Changing an antibody interface against a bacterial cytoskeletal protein

The target was a bacterial polymer-forming cytoskeletal protein, or possibly one domain of it: MAEFKLDGRMKVKTLKENFKNSFGATLRVYKSITCKGAFADENATLASIRAEGTKGGELVVKGNIKVGNFENKIAELYGIGVQVANADNSALADNDITISAAGK

The starting antibody Fv, with heavy (HC) and light (LC) chains each numbered sequentially, was: VH: QVQLVQSGAEVKKPGASVKVSCKASGYTFTRTVMHWVRQAPGQGLEWMGYIDPSDGEAKYNEKFKGKATMTSDTSASTAYMELSSLRSDDTAVYYCAREKGRRGTGLAYWGQGTTVTVSS VL: DIVMTQSPSTLSASVGDRVTITCKASQSVLNLLAWYQQKPGKAPKLLISDATKLQSGVPSRFSGSGSGTEFTLTISSLQPDDFATYFCQQNDPLSSTFGQGTKLEIK

Co-folded model of the target and the binder:
């Protein structure tokens, strides 16, 4: 089962690459927790874009986590918005499928 | 349980301004943007823009730049839209509306609408 | 800006008919498309989100299809309660655009 670990030192670009390489799905990363407006700077670290009042920290991203749960966990830890899209970035993945399934 | 309650109808003269409020309840106000949509009499829906209460940034339909100013007060869970330099063709119903969630879905929750009438 | 072109502008049909309404986007909007029903004097009601997801309390005769640039709302067997104006809306993270609307008149 594919997985990877993230923490605050990881750049947004690296997070997106690891997500794609591990699961085949596309990760959309926004500055705002609302998932509206600009995408986060790809060269910024997760710590540097973390919202005030959030913990940050480490997360092991496993392929069997549901899309909705993963997106909520990132919002909880970092206060930023993420969306999981399918492999060719043509549609957002359903909340109730796993991130591994979103990539197929 | 999500509710959006808008301020009451307004009658204004040309050149005046109006500020419409939209008080939100039943959810965490800063987790979603608040959209503003207008509908002139007998016309379709027109997206005006949104306010993102998480960072205070607004995004406007280019048509309404300079006409509309969108703000929010997170302590009051209230979004505002101010229209300046009113003209008769600003007469419309103005809605606040919110998406179902952050996943780019449609506007699931609507305020009741605020009628703004601009007449001499 | 993304332009949403809705067709037809007006549609006349009989109870029991299958009707379709089409929206075309000037560029891809993924599946970030919604459909609304609006009756006179009322706020719009969300019928379909994410191009295909039927909202709670919306009758199953309504369905949505499409992705990218072309989308369809279908009513499989028209009922008297379906007399209304229908709008599509793209919901890109940077902007939103409504189609001009389709008035559905029941013969």

All structures and effects on binding described here were computed, not measured.

The first design changed LC asparagine 91 to aspartate, which probably left predicted binding about as tight as in the starting antibody, the initial reference. A glancing contact with target Lys36 became a salt bridge, but LC Asn31 lost its hydrogen bond to the target's Leu92 backbone, perhaps offsetting the gain.

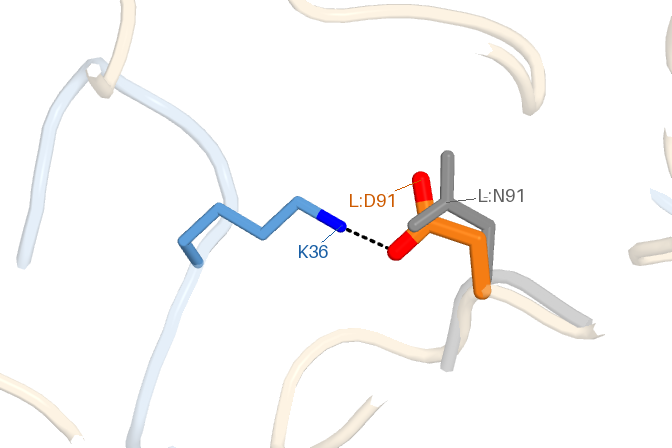
LC asparagine 91 to aspartate beside target Lys36, with the old side chain gray, the new one orange and the target blue. Here and below, any dashes link polar atoms that lie close in one sampled model; the text counts only contacts that most of the models share.

What was modeled next was LC leucine 94 to glutamate, and it appeared to leave binding unaffected. Both side chains rested against target Gly37, and the added charge in CDR-L3 found no partner.

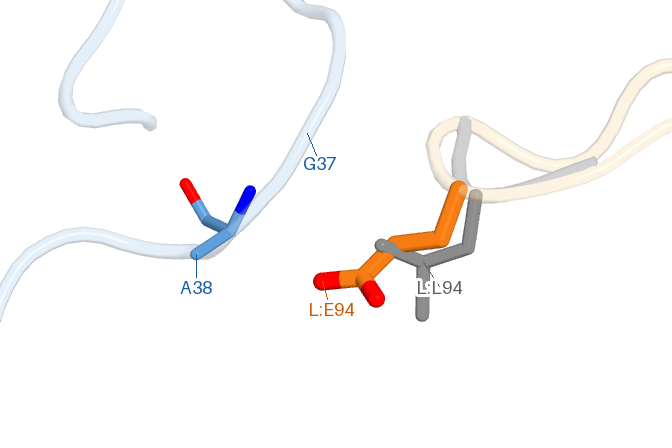
LC leucine 94 to glutamate, with target Gly37 and Ala38.

In silico, changing HC arginines 102 and 103 to lysine and LC leucine 94 to valine lowered predicted affinity. In CDR-H3, Arg102 had lain against target Thr34 and Cys35 and hydrogen-bonded to Asn72 and Gln83; lysine bonded only to the Glu71 backbone. HC Lys103 kept the salt bridge to target Glu71, and LC Val94 still met Gly37. Losing arginine's broad, flat guanidinium group at HC 102 was therefore a plausible cause, though not an isolated one.

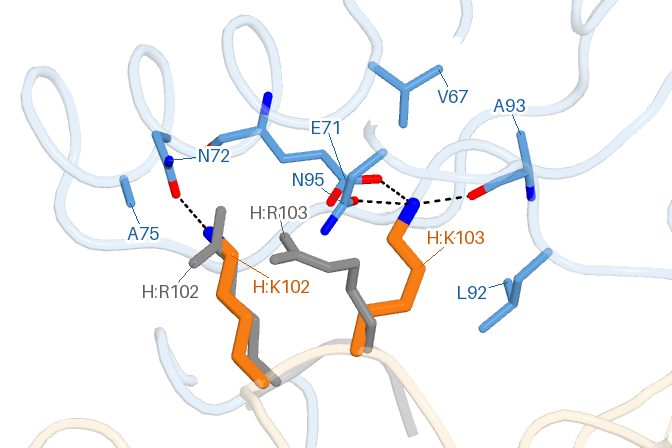
HC arginines 102 and 103 to lysine, with target Glu71, Asn72 and Asn95.

It seemed that LC leucine 94 to glutamine, placed in the reference, was inconsequential for predicted binding. The amide added a hydrogen bond to the target's Gly37 backbone, but such bonds often merely replace bonds to water.

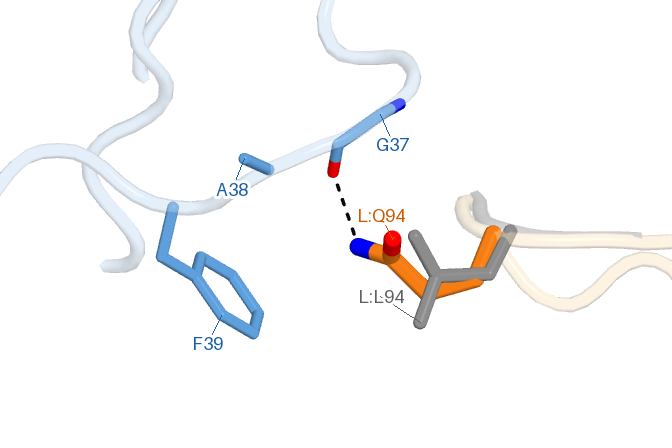
LC leucine 94 to glutamine, with target Gly37, Ala38 and Phe39.

Consider LC proline 93 to histidine, which greatly improved predicted binding and gave a new reference. Proline had contacted target Tyr30 and shared a backbone hydrogen bond with Gly37. Histidine kept both, reached target Lys36 and Phe39, and bonded further to the Gly37 backbone, while the LC Asp92 backbone gained a bond to Lys36. A ring that can both pack and hydrogen-bond likely suited this patch of aromatic side chains and accessible backbone.

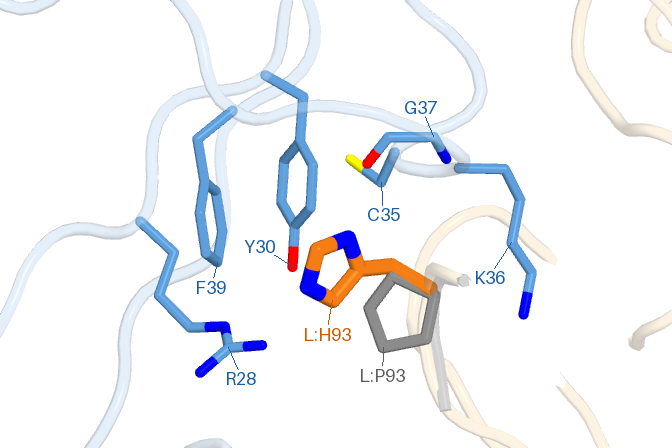
LC proline 93 to histidine, with target Tyr30, Lys36, Gly37 and Phe39.

Together, HC arginine 31 to aspartate, HC arginine 102 to lysine and LC leucine 94 to valine probably left the modeled antibody binding less tightly. HC Asp31 only grazed target Ile33, where arginine had rested. HC Lys102 kept the backbone bond to target Gln83 but lost Ile33, Thr34, Cys35 and Asn72. Valine preserved the contact with target Gly37, so either HC change could have been responsible.

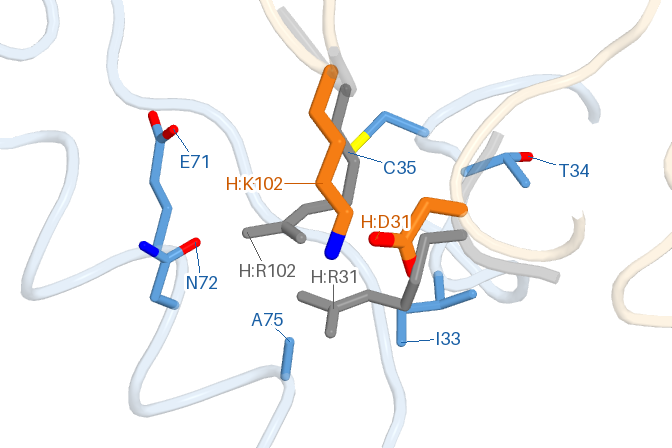
HC arginine 102 to lysine and arginine 31 to aspartate, with target Ile33, Thr34, Cys35 and Asn72.

The next design modeled HC aspartate 55 to asparagine, which appeared to enhance binding and joined the reference. The contacts did not explain why. Either CDR-H2 residue only brushed target Ser32, while HC Arg102 lost contact with target Cys35 and LC Asn31 lost a backbone bond to target Ser90. Removing a negative charge near HC Asp52 may have helped.

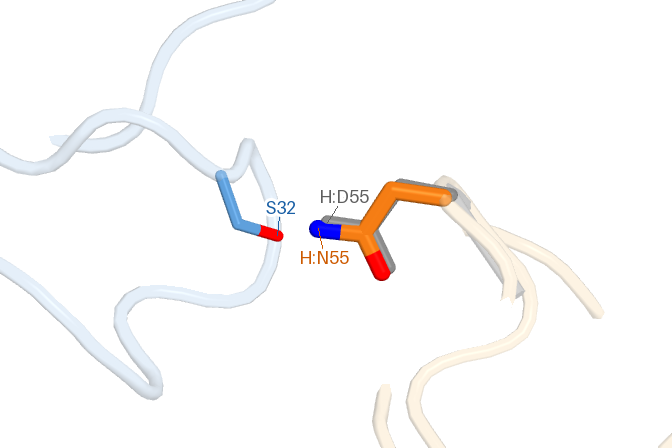
HC aspartate 55 to asparagine, with target Ser32.

In silico, HC valine 33 to tyrosine sharply lowered expected affinity. This CDR-H1 valine had fitted against target Thr34 and Lys36. Tyrosine kept those contacts and even bonded to the Lys36 backbone, but HC Tyr50 lost its hold on target Lys36 and Gly37, and HC Asp52 no longer lay against Thr34. The larger ring apparently crowded out its neighbors.

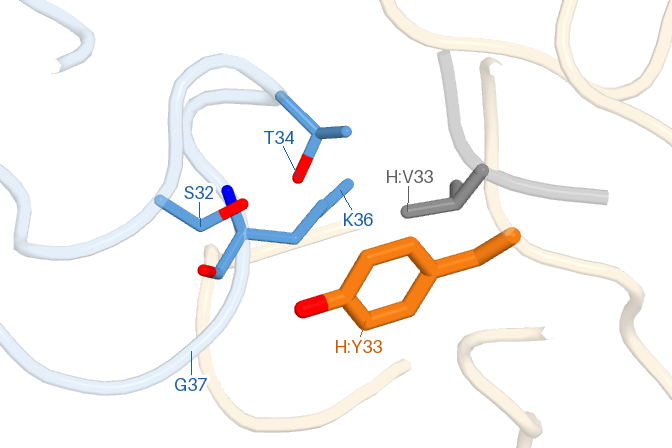
HC valine 33 to tyrosine, with target Thr34, Lys36 and Gly37.

Placed in the reference, LC aspartate 92 to threonine seemed to matter little for predicted binding. This position bonded to target Lys36 through its backbone, which threonine could do equally well. Elsewhere, HC Arg102 regained target Cys35 while LC His93 lost contact with Lys36.

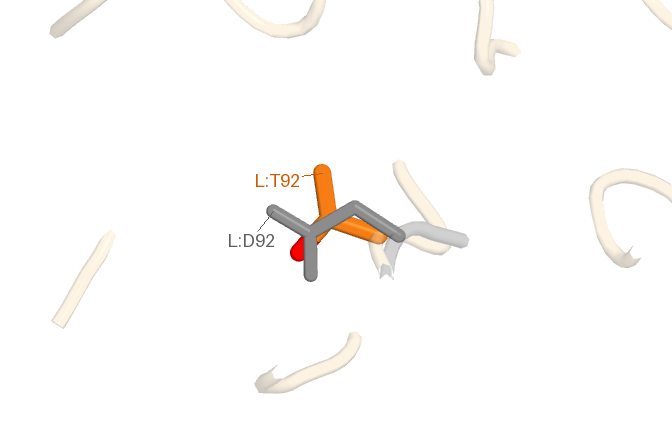
LC aspartate 92 to threonine, with no target residue near enough to draw.

Take HC arginine 103 to histidine, which tended to leave computed binding alone. The salt bridge to target Glu71 became a hydrogen bond and the Gln83 contact disappeared, but bonds to Asn95 and the Ala93 backbone survived. Polar contacts here seemed more important than a full positive charge.

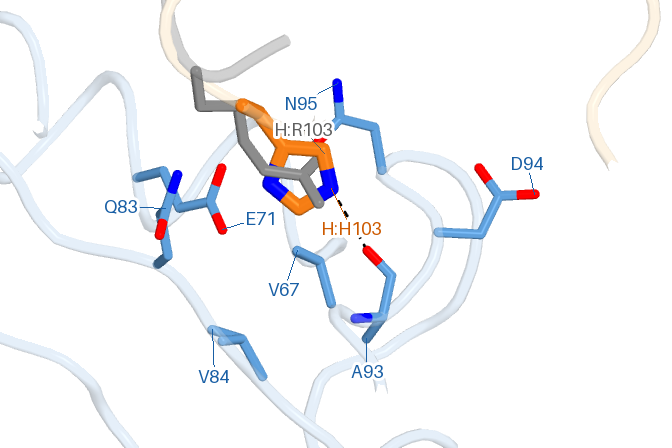
HC arginine 103 to histidine, with target Glu71, Ala93 and Asn95.

Combining HC serine 54 to alanine, LC asparagine 91 to aspartate and LC aspartate 92 to threonine probably loosened binding in the model. Lacking a hydroxyl, alanine gave up the hydrogen bond to target Ser32. LC Asn91, by now hydrogen-bonded to target Lys36, gave way to a salt-bridging aspartate, and LC Thr92 kept its backbone bond. LC His93 gained a bond to target Arg28 but lost its Lys36 contact and a bond to Gly37. Losses on either chain could have mattered.

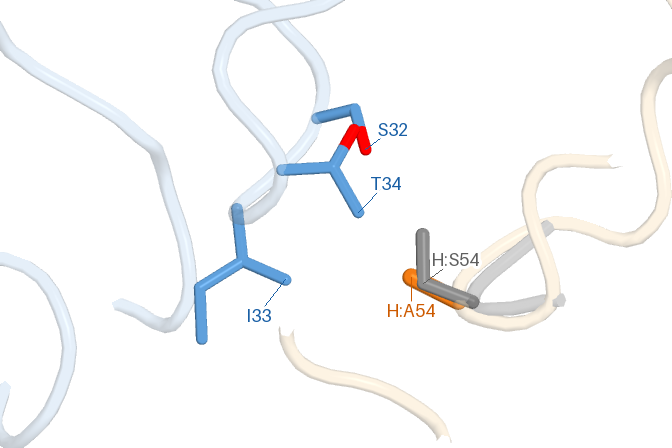
HC serine 54 to alanine, with target Ser32, Ile33 and Thr34.

Modeled next were HC arginine 31 to serine, LC asparagine 31 to tyrosine and LC asparagine 91 to methionine, which appeared to impair binding. HC 31 remained at the fringe of the interface. The tyrosine spread across target Ser90, Ala91 and Leu92, but LC Leu32 lost its own contact with Leu92, and methionine dropped the hydrogen bond to target Lys36. The added surface apparently did not repay those losses.

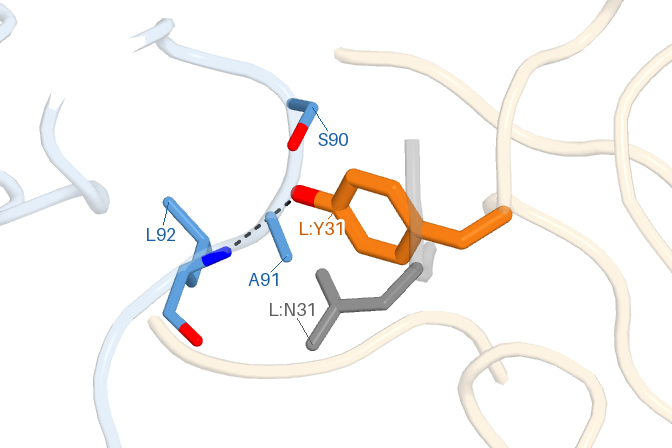
LC asparagine 31 to tyrosine, with target Ser90, Ala91 and Leu92.

In silico, HC arginine 103 to tyrosine, LC leucine 30 to tyrosine and LC asparagine 91 to isoleucine together reduced predicted affinity. Unlike histidine, tyrosine at HC 103 abandoned the polar network with target Glu71, Ala93 and Asn95. LC Tyr30 simply kept the contact with target Ser90, while LC Ile91 could not hydrogen-bond to Lys36, and LC His93 lost touch with that lysine. The missing polar contacts offered a likely explanation.

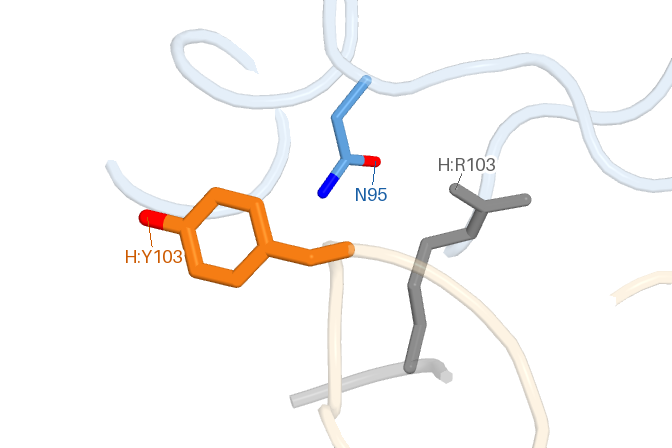
HC arginine 103 to tyrosine near target Asn95, with the old binder laid onto the new pose.

On its own in the reference, HC serine 54 to glutamate seemed unfavorable to predicted binding. It exchanged the hydrogen bond to target Ser32 for contact with Ile33. A carboxylate may have been poorly suited to lying beside that hydrophobic side chain and near HC Asp52.

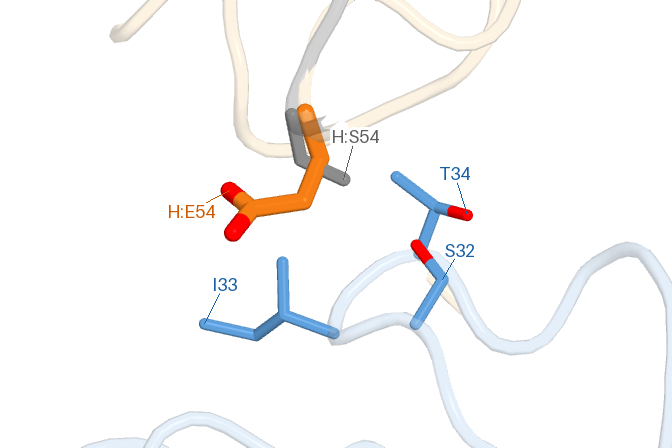
HC serine 54 to glutamate, with target Ser32, Ile33 and Thr34.

Consider LC leucine 30 to glutamate, LC asparagine 91 to aspartate and LC aspartate 92 to threonine, which together left predicted binding about the same. In CDR-L1, Glu30 stayed against target Ser90 and formed a salt bridge with Arg28, while LC Asp91 formed one with Lys36. As with the threonine change alone, LC His93 lost target Lys36 and HC Arg102 regained Cys35. The new charge pairs may only have repaid the cost of shedding water.

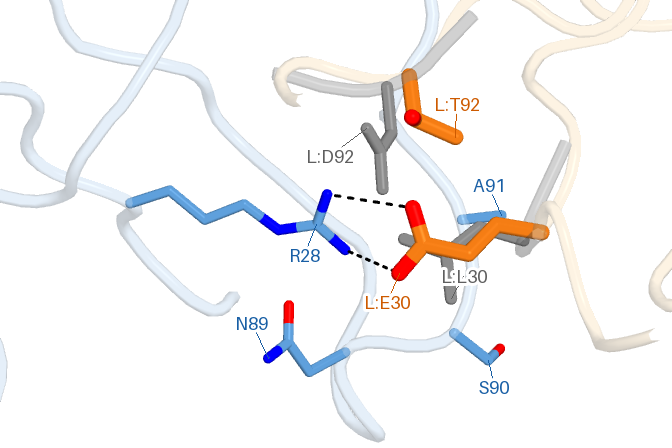
LC leucine 30 to glutamate and aspartate 92 to threonine, with target Arg28 and Ser90.

Changing HC methionine 34 to isoleucine, HC serine 54 to methionine and LC leucine 30 to glutamate probably tightened modeled binding, and all three changes entered the reference. HC Met54 traded the bond to target Ser32 for contact with Ile33, as glutamate had, but with a nonpolar side chain that plausibly suited isoleucine better. LC Glu30 again paired with target Arg28. HC 34 made no steady target contact before or after, so any effect was presumably indirect. No single change could be credited.

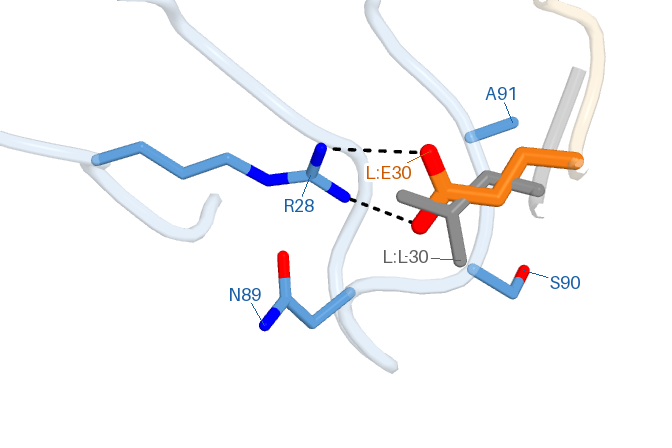
LC leucine 30 to glutamate, with target Arg28 and Ser90.

That design was the best overall and was predicted to bind far better than the start. It carried HC Ile34, Met54 and Asn55 with LC Glu30 and His93: VH: QVQLVQSGAEVKKPGASVKVSCKASGYTFTRTVIHWVRQAPGQGLEWMGYIDPMNGEAKYNEKFKGKATMTSDTSASTAYMELSSLRSDDTAVYYCAREKGRRGTGLAYWGQGTTVTVSS VL: DIVMTQSPSTLSASVGDRVTITCKASQSVENLLAWYQQKPGKAPKLLISDATKLQSGVPSRFSGSGSGTEFTLTISSLQPDDFATYFCQQNDHLSSTFGQGTKLEIK

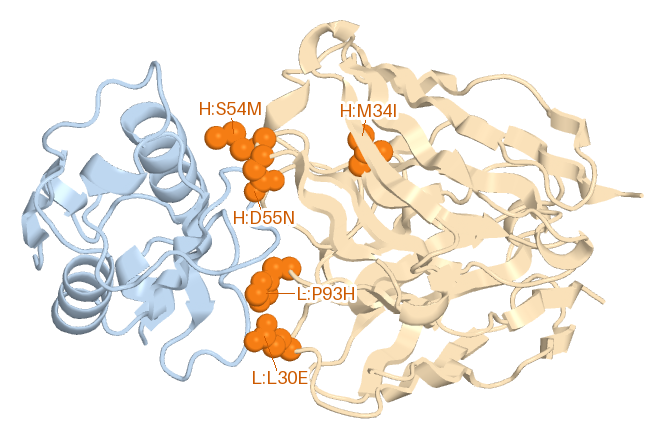
The whole final complex, with the target pale blue, the antibody pale orange and the changed side chains as orange spheres.

The predictions favored a binder that enclosed the target's loop from Ser32 to Phe39. The clearest gain came from histidine at LC 93, a polar ring against target Tyr30, Lys36, Gly37 and Phe39. A small side chain at HC 33 appeared to leave room for HC Tyr50 and Asp52, while HC Glu99 paired with target Lys36. Arginine was favored at HC 102, and HC 103 accepted arginine or histidine, both bonding to target Glu71 and Asn95. LC Asn31, Leu32 and Lys53 held the target's stretch from Ala91 to Asp94. Neutral asparagine was preferred at HC 55, whereas HC Ile34, HC Met54 and LC Glu30 were supported only as a set.

The predictions disfavored tyrosine at HC 33 and glutamate at HC 54, along with combinations containing lysine at HC 102, tyrosine at HC 103 or a hydrophobic residue at LC 91. LC 92 and 94 tolerated the single changes tried without benefit, and an extra hydrogen bond or salt bridge did not reliably improve predicted binding.